User: The target is a bacterial DUF2493 domain-containing protein.

Target sequence: MILNFDSREYLKGNIKPYKVGIFGSRTLKDERIKMIILEKIKELNATMIITCQEPQGVSEVAQRVCKDYGYPLQLHFLNMQYLRGAFEQRSKEIISEADYFIIIHDGESKGTANEKKLVEKSGKPFHYEIVEPTKYDRSVGFNIQDDWDFKFDTPDWGMD

Starting minibinder: MKKISFEELAEIIEEYFKEILEKADEYEILGNFPDPDDDNVVLAAIFFKKDGKEYQIVVWYDVEKEEIVYATLSVNGEADIDSSLKLFR

Predicted starting complex, target first:
């Protein structure tokens, strides 16, 4: 985990490691969110993006940005042994590992509001931005079944 | 405000993942966990072991649609990004 470079030699031999955590609301998933993330991580000279795996929203957009623009990505999943504390535990893991945070909030999400509080308590620097969701974004829930081909080495699951 | 009992959700999950669970050395289901941002969604987790590996599937169930709408997989406490990415396009 500890890098053996001085901070200016990281990627192209001279870049300091800078891990950026990304939190945000599930309702926010359009091009505006992509542009906010991309512009900010370029400004910060991010060397790695850390976020969580969720059905949709800011975290999913962040993952696509990493894929499209070649940023290293670290994902955190829920560990439900923490029961109702699982969401907070995942946030604390991300907060412990990142140097800076981008938080994009729809103004209503309780999960994103709690993540902002946790980041504030950490004392680490962050960018917080409220973005109004479109009417369509607010009406769209989880609708991933149409393209679901998830399998655990048992390809026949989706045939029923 | 629809609700589902743990027993009902566990039956749905056991049927949905039947082939995996029949092959598991052991498994346990925990639920029901509220989704902090969607009152229609309830989460549950399946913990199972197979050949010395420990697995967790987290399931998002929509009580209004009456279907599983999202799932993630972790193996030995780490995310399996490839399997999870097949759930999202």
């Amino acid at each position: 985990m500890i890098l053996n470079f001085d901070s200016r030699e990281y990627l192209k031999g001279n870049i300091k490691p800078y891990k950026v955590g990304i939190f945000g609301s599930r309702t926010l998933k359009d091009e505006r969110i992509k542009m906010i993330i991309l512009e900010k991580i370029k400004e910060l000279n991010a060397t790695m993006i850390i976020t969580c795996q969720e059905p949709q929203g800011v975290s999913e957009v962040a993952q696509r940005v990493c894929k499209d623009y070649g940023y290293p990505l670290q994902l955190h999943f829920l560990n439900m042994q923490y029961l109702r504390g699982a969401f907070e535990q995942r946030s604390k893991e991300i907060i412990s590992e990142a140097d800076y945070f981008i938080i994009i909030h729809d103004g209503e999400s309780k999960g994103t509001a709690n993540e902002k509080k946790l980041v504030e308590k950490s004392g680490k620097p962050f960018h917080y931005e409220i973005v109004e969701p479109t009417k369509y974004d607010r009406s769209v829930g989880f609708n991933i079944q149409d393209d679901w081909d998830f399998k655990f080495d048992t390809p026949d699951w989706g045939m029923d | 405000m629809k609700k589902i009992s743990f027993e009902e959700l566990a039956e749905i999950i056991e049927e949905y993942f039947k082939e995996i669970l029949e092959k598991a050395d052991e498994y346990e289901i925990l639920g029901n966990f509220p989704d902090p941002d969607d009152d229609n969604v309830v989460l549950a987790a399946i913990f199972f072991k197979k050949d010395g590996k420990e697995y967790q599937i987290v399931v998002w169930y929509d009580v209004e649609k009456e279907e599983i709408v999202y799932a993630t997989l972790s193996v030995n406490g780490e995310a399996d990004i490839d399997s999870s990415l097949k759930l999202f396009r």

All structures and effects on binding discussed here are predicted by computation, not measured.

What happens with L30G and S84T in the binder?

Advisor: Predicted binding stays about the same, so the starting design remains the running best. In the binder's second helix, T84 forms a hydrogen bond with target Q53, which S84 only grazes. In the first strand, G30 gives up leucine's faint contact with target M80, Q81 and L83. The binder shifts and its F33 reaches target R84 and F87, with no net benefit.

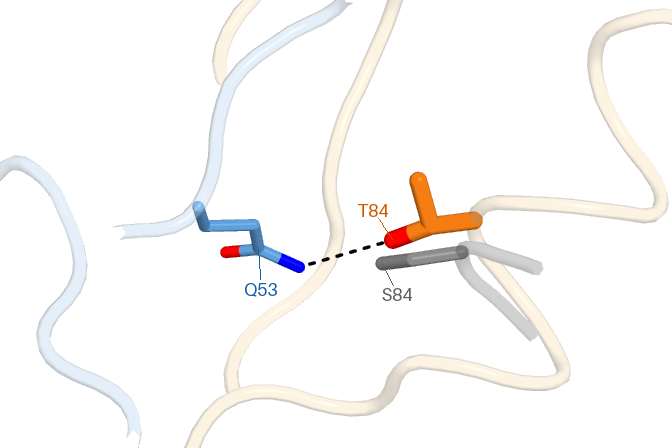
S84T beside target Q53, with the old binder overlaid on the new pose, the old side chain gray, the new one orange and target residues blue. Only one of the repeated predictions is pictured each time, with dashes for its possible hydrogen bonds; a bond that most other predictions lack is treated as absent in the text.

User: What about D37T with Y70L?

Advisor: This pair is predicted to leave binding essentially unchanged and is not kept. Binder loop residue 37 trades hydrogen bonds with target S109 and the backbone of K110 and G111 for one with target R26. On the binder's fourth strand, L70 loses tyrosine's hydrogen bonds but still rests against target Q53, E54 and P55, which may soften the loss.

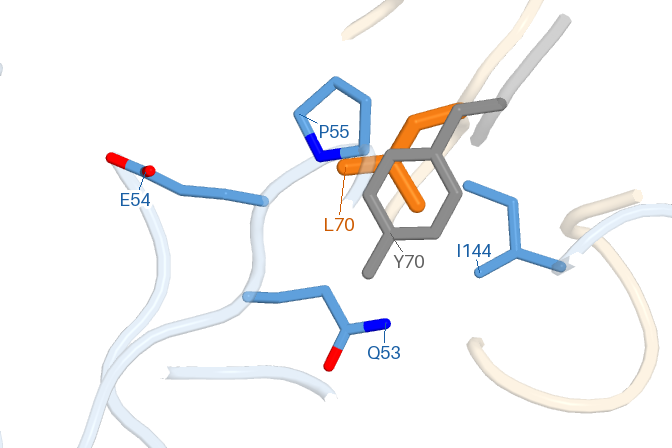
Y70L with target Q53, E54, P55 and I144.

User: And P36K alone?

Advisor: It is predicted to strengthen binding, and this variant becomes the running best. Proline in this binder loop contacts only target F87. Lysine keeps that contact, reaches target G111 and forms a salt bridge with E54, despite lying near the target's positive R26. Binder D37 and D39 also gain salt bridges to target R26 and K110, respectively. A longer, more flexible residue may let the whole loop settle better.

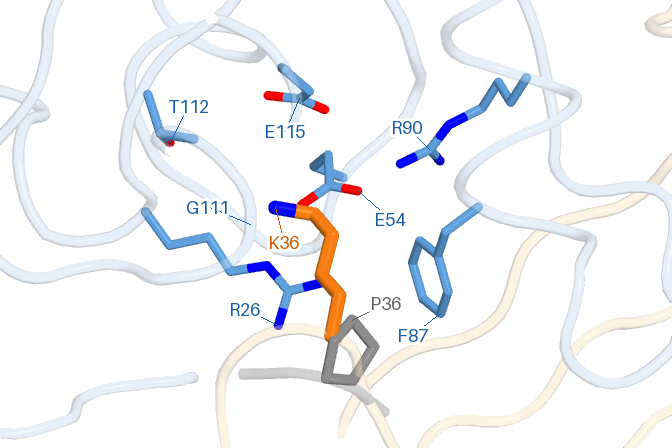
P36K among target residues including R26, E54, F87 and G111.

User: How do L30Y and A71E fare?

Advisor: They are predicted to weaken binding, so both are dropped. On the binder's fourth strand, E71 contacts target F142 and hydrogen-bonds to the I144 backbone, where alanine only skims the surface. Binder Y30 finds no lasting partner. As the pose moves, binder D37 and Y70 lose hydrogen bonds to the target's K110 backbone and Q53, possibly outweighing the gains.

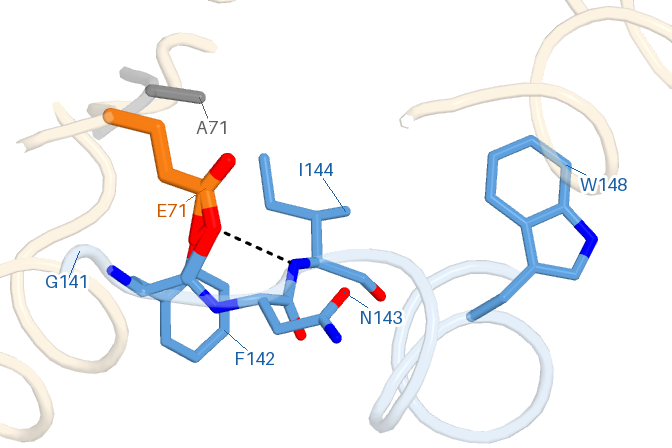
A71E near target F142, N143, I144 and W148.

User: What does L43P do?

Advisor: This mutation is predicted to weaken binding greatly, and L43 stays. Either residue touches target F87, but position 43 lies in the binder's second strand, where proline's constrained backbone and missing amide hydrogen probably distort the sheet. Consistent with that, binder Q56 and V58 lose their packing against target M80, and binder D37 loses its salt bridge to target R26.

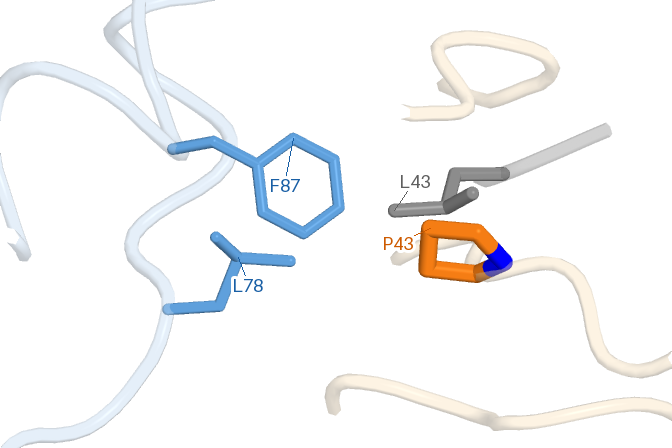
L43P beside target L78 and F87.

User: What about D38L together with Y70I?

Advisor: Much weaker binding is predicted, and the running best stands. Binder loop residue 38 exchanges a salt bridge with target R138 for contact with R26 and F142. Binder I70 retains only target P55, losing tyrosine's hydrogen bonds and broader packing. The binder's D37 and D39 lose their salt bridges too. Since leucine at 70 is tolerated in an earlier pair, losing tyrosine may not be the whole explanation.

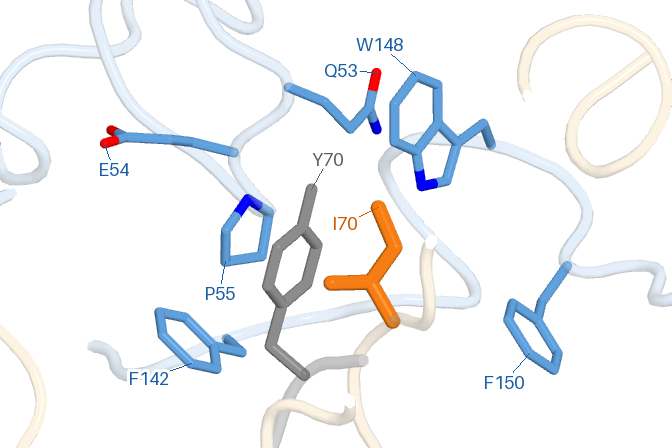
Y70I with target residues including Q53, E54, P55 and F142.

User: And W60I with Y70D?

Advisor: Together they are predicted to weaken binding severely, and neither is adopted. In the running best, third-strand W60 lies against target P55 and L78, while binder Y70 covers target E54, P55 and F142. The variant cannot be placed reliably on the target, so its contacts are unknown. Removing two aromatic rings and adding a negative charge near target E54 could both contribute.

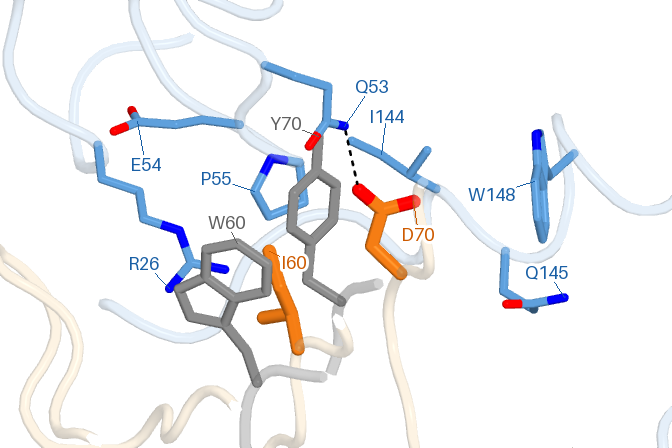
W60I and Y70D with target residues including Q53, E54 and P55.

User: How does D35N compare?

Advisor: It is predicted to weaken binding sharply, so D35 is retained. This binder loop aspartate forms a salt bridge with target R26. Asparagine is nearly the same size but neutral, and with it no dependable binding arrangement emerges. Because this is the only mutation, the negative charge looks important.

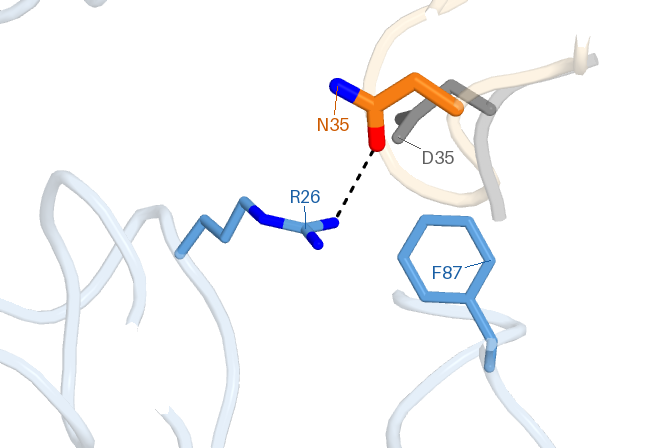
D35N beside target R26 and F87.

User: What comes of F33V and V69I?

Advisor: The pair is predicted to strengthen binding, and both join P36K in the running best. In the binder loop, V33 keeps phenylalanine's contacts with target M80 and L83. On the fourth strand, I69 only brushes target F142, much as valine does. Binder P34 gains contact with target R84, while binder D37 loses its bridge to target R26. These modest changes do not clearly explain the gain or single out either mutation.

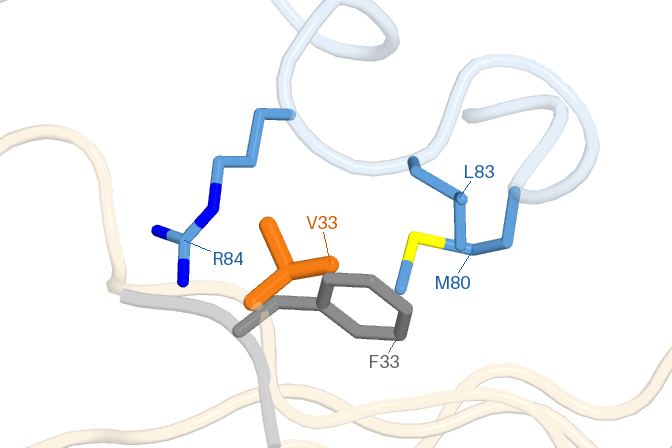
F33V with target M80, L83 and R84.

User: What about I20W and K36M?

Advisor: No appreciable change in binding is predicted, so I20 and K36 remain. In the binder's first helix, residue 20 moves from target F152 to T154 and W157. Binder M36 keeps target F87 and G111, losing both the attraction to E54 and the likely repulsion from R26. Reach may therefore matter more than charge at 36, although I20W could be masking a cost.

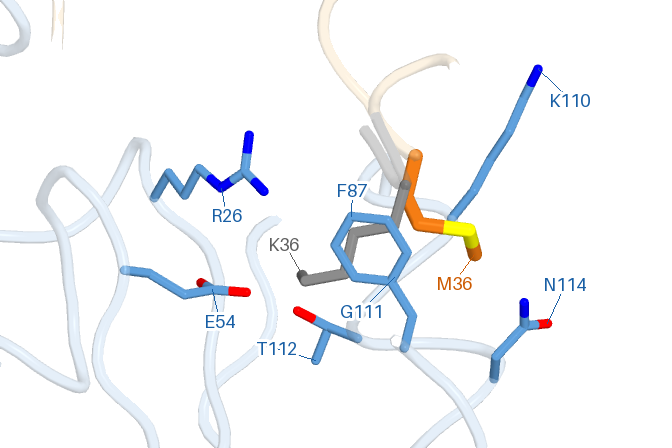
K36M among target residues including R26, E54, F87 and G111.

User: And K23T with Q56V?

Advisor: This variant is predicted to weaken binding and is set aside. Residue 23, in the binder's first helix, has no consistent target contact in either form. Third-strand Q56 hydrogen-bonds to the backbone of target L78 and M80, which valine's side chain cannot do, and binder F47 also loses target M80. The missing bonds are the likelier cause, though Q56V is not examined alone.

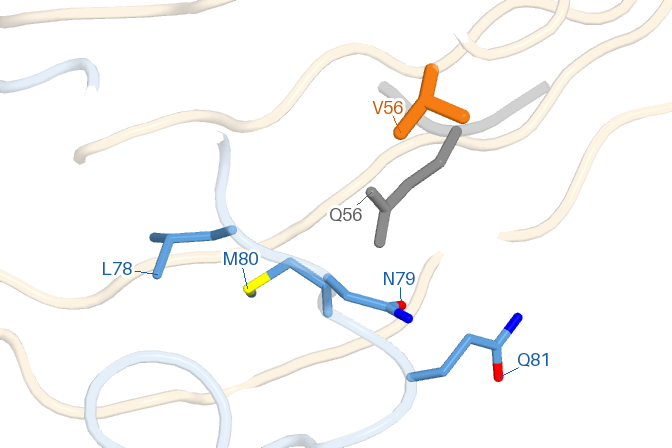
Q56V beside target L78, N79, M80 and Q81.

User: How do L30I and V75I fare?

Advisor: They are predicted to strengthen binding, and both are carried into the running best. Their own contacts explain little: binder I30 touches target Q81 and L83 more lightly than leucine does, and fourth-strand I75 gains only a glancing contact with target K151. The benefit may come from the altered pose, in which binder Y16 meets target I144, binder F48 meets target F152, and binder D37 regains its bridge to target R26.

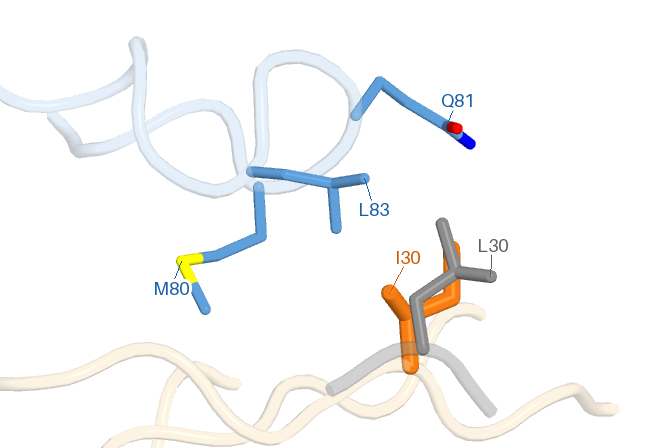
L30I with target M80, Q81 and L83.

User: What does K36P do at this point?

Advisor: Restoring proline is predicted to weaken binding, so K36 stays. The binder residue still touches target F87 but loses G111 and the E54 salt bridge, and binder D37 loses its bridge to target R26. This mirrors P36K and again suggests that the loop benefits from a long, flexible residue here.

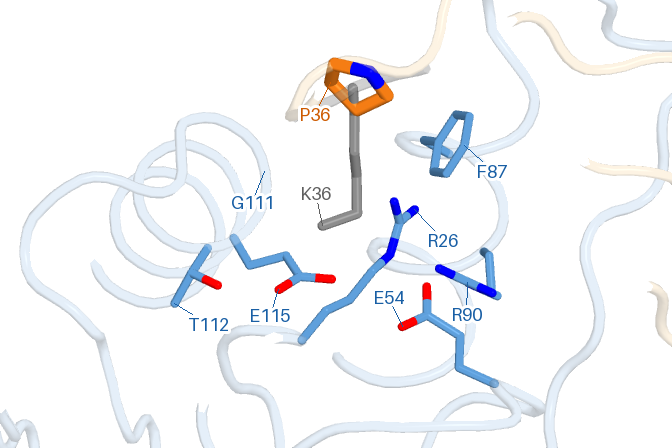
K36P among target residues including R26, E54, F87 and G111.

User: What about K23H and T72L?

Advisor: Binding is predicted to weaken, and neither is kept. Binder residue 23 merely swaps a faint contact with target W157 for one with G158. On the fourth strand, L72 keeps target Q53 and adds F77, but its neighbours suffer: Y70 loses its bond to the target E54 backbone, L73 loses target W148, and S74 loses target F77. The bulkier leucine may displace the strand.

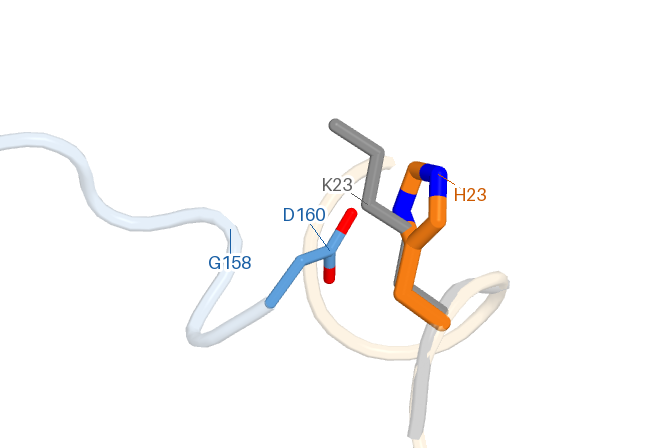
K23H near target G158 and D160, with the old binder overlaid on the new pose.

User: And I20V alone?

Advisor: Predicted binding holds roughly level, leaving the running best as it is. The shorter side chain in the binder's first helix keeps target F152 but no longer reaches W157, suggesting that this particular contact is dispensable.

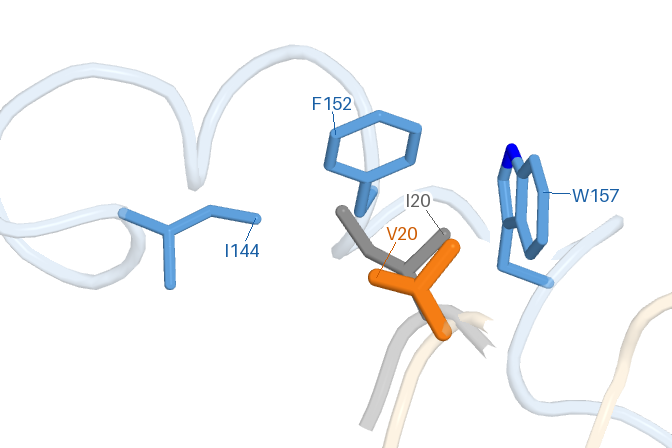
I20V with target I144, F152 and W157.

User: What happens with D37E and Y55L?

Advisor: The combination is predicted to weaken binding and is not retained. Binder E37 keeps hydrogen bonds to target S109 and G111 but loses the K110 backbone bond and the R26 salt bridge. On the binder's third strand, Y55 lies against target F152 and W157, whereas leucine scarcely reaches W157. Binder F48 and I57 also lose target F152 and W148. Either the polar or the aromatic losses could be responsible.

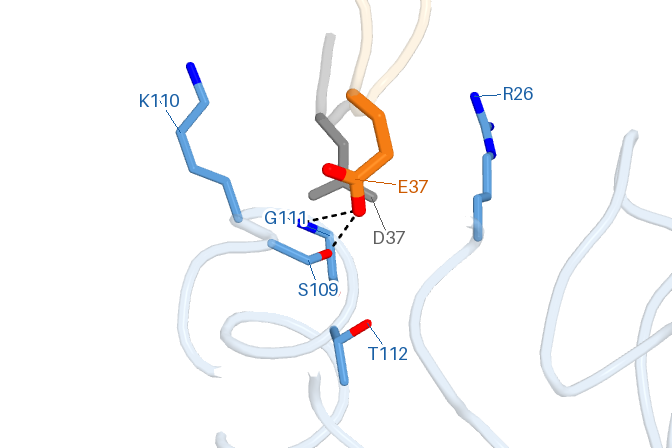
D37E with target R26, S109, K110, G111 and T112.

User: Which design is best overall, and what does this target want from a binder?

Advisor: The best carries L30I, F33V, P36K, V69I and V75I. It is predicted to bind far better than the starting design, with a confidently modelled interface.

Final sequence: MKKISFEELAEIIEEYFKEILEKADEYEIIGNVPDKDDDNVVLAAIFFKKDGKEYQIVVWYDVEKEEIIYATLSINGEADIDSSLKLFR

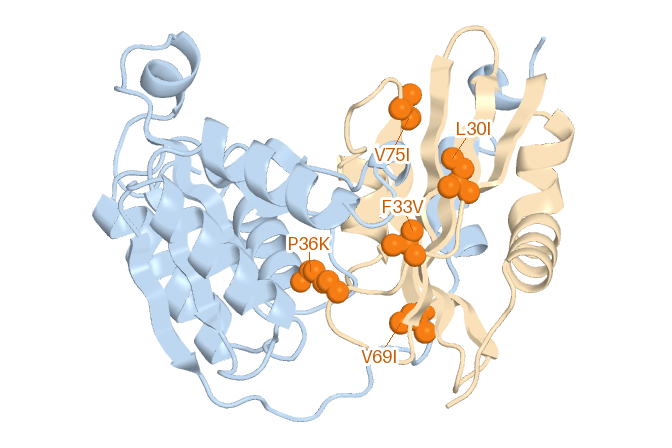
The whole final complex, with the target pale blue, the binder pale orange and side chains that differ from the start as orange spheres.

The predictions favor an acidic binder loop with a long, flexible residue at 36. The clearest evidence, from single mutations, supports D35 against target R26 and K36 reaching target E54, F87 and G111, though methionine may also serve at 36. Paired mutations give weaker support for D38 against target R138, and mixed support for D37 beside target S109 to G111.

Across the binder's sheet, they favor hydrophobic L43 against target M80 and F87, Q56 bonding to the target backbone, and a small residue such as threonine at 72. Aromatic side chains appear to suit two patches: binder W60 and Y70 around target P55, and binder F48 and Y55 against target F152 and W157. Binder position 20 tolerates hydrophobic residues of several sizes, and valine suffices at 33.

In the binder, the predictions argue against neutralizing D35, placing proline at 36 or 43, and stripping the rings from 60 and 70 together. They also discourage gaining a local contact at the expense of established hydrogen bonds and packing nearby.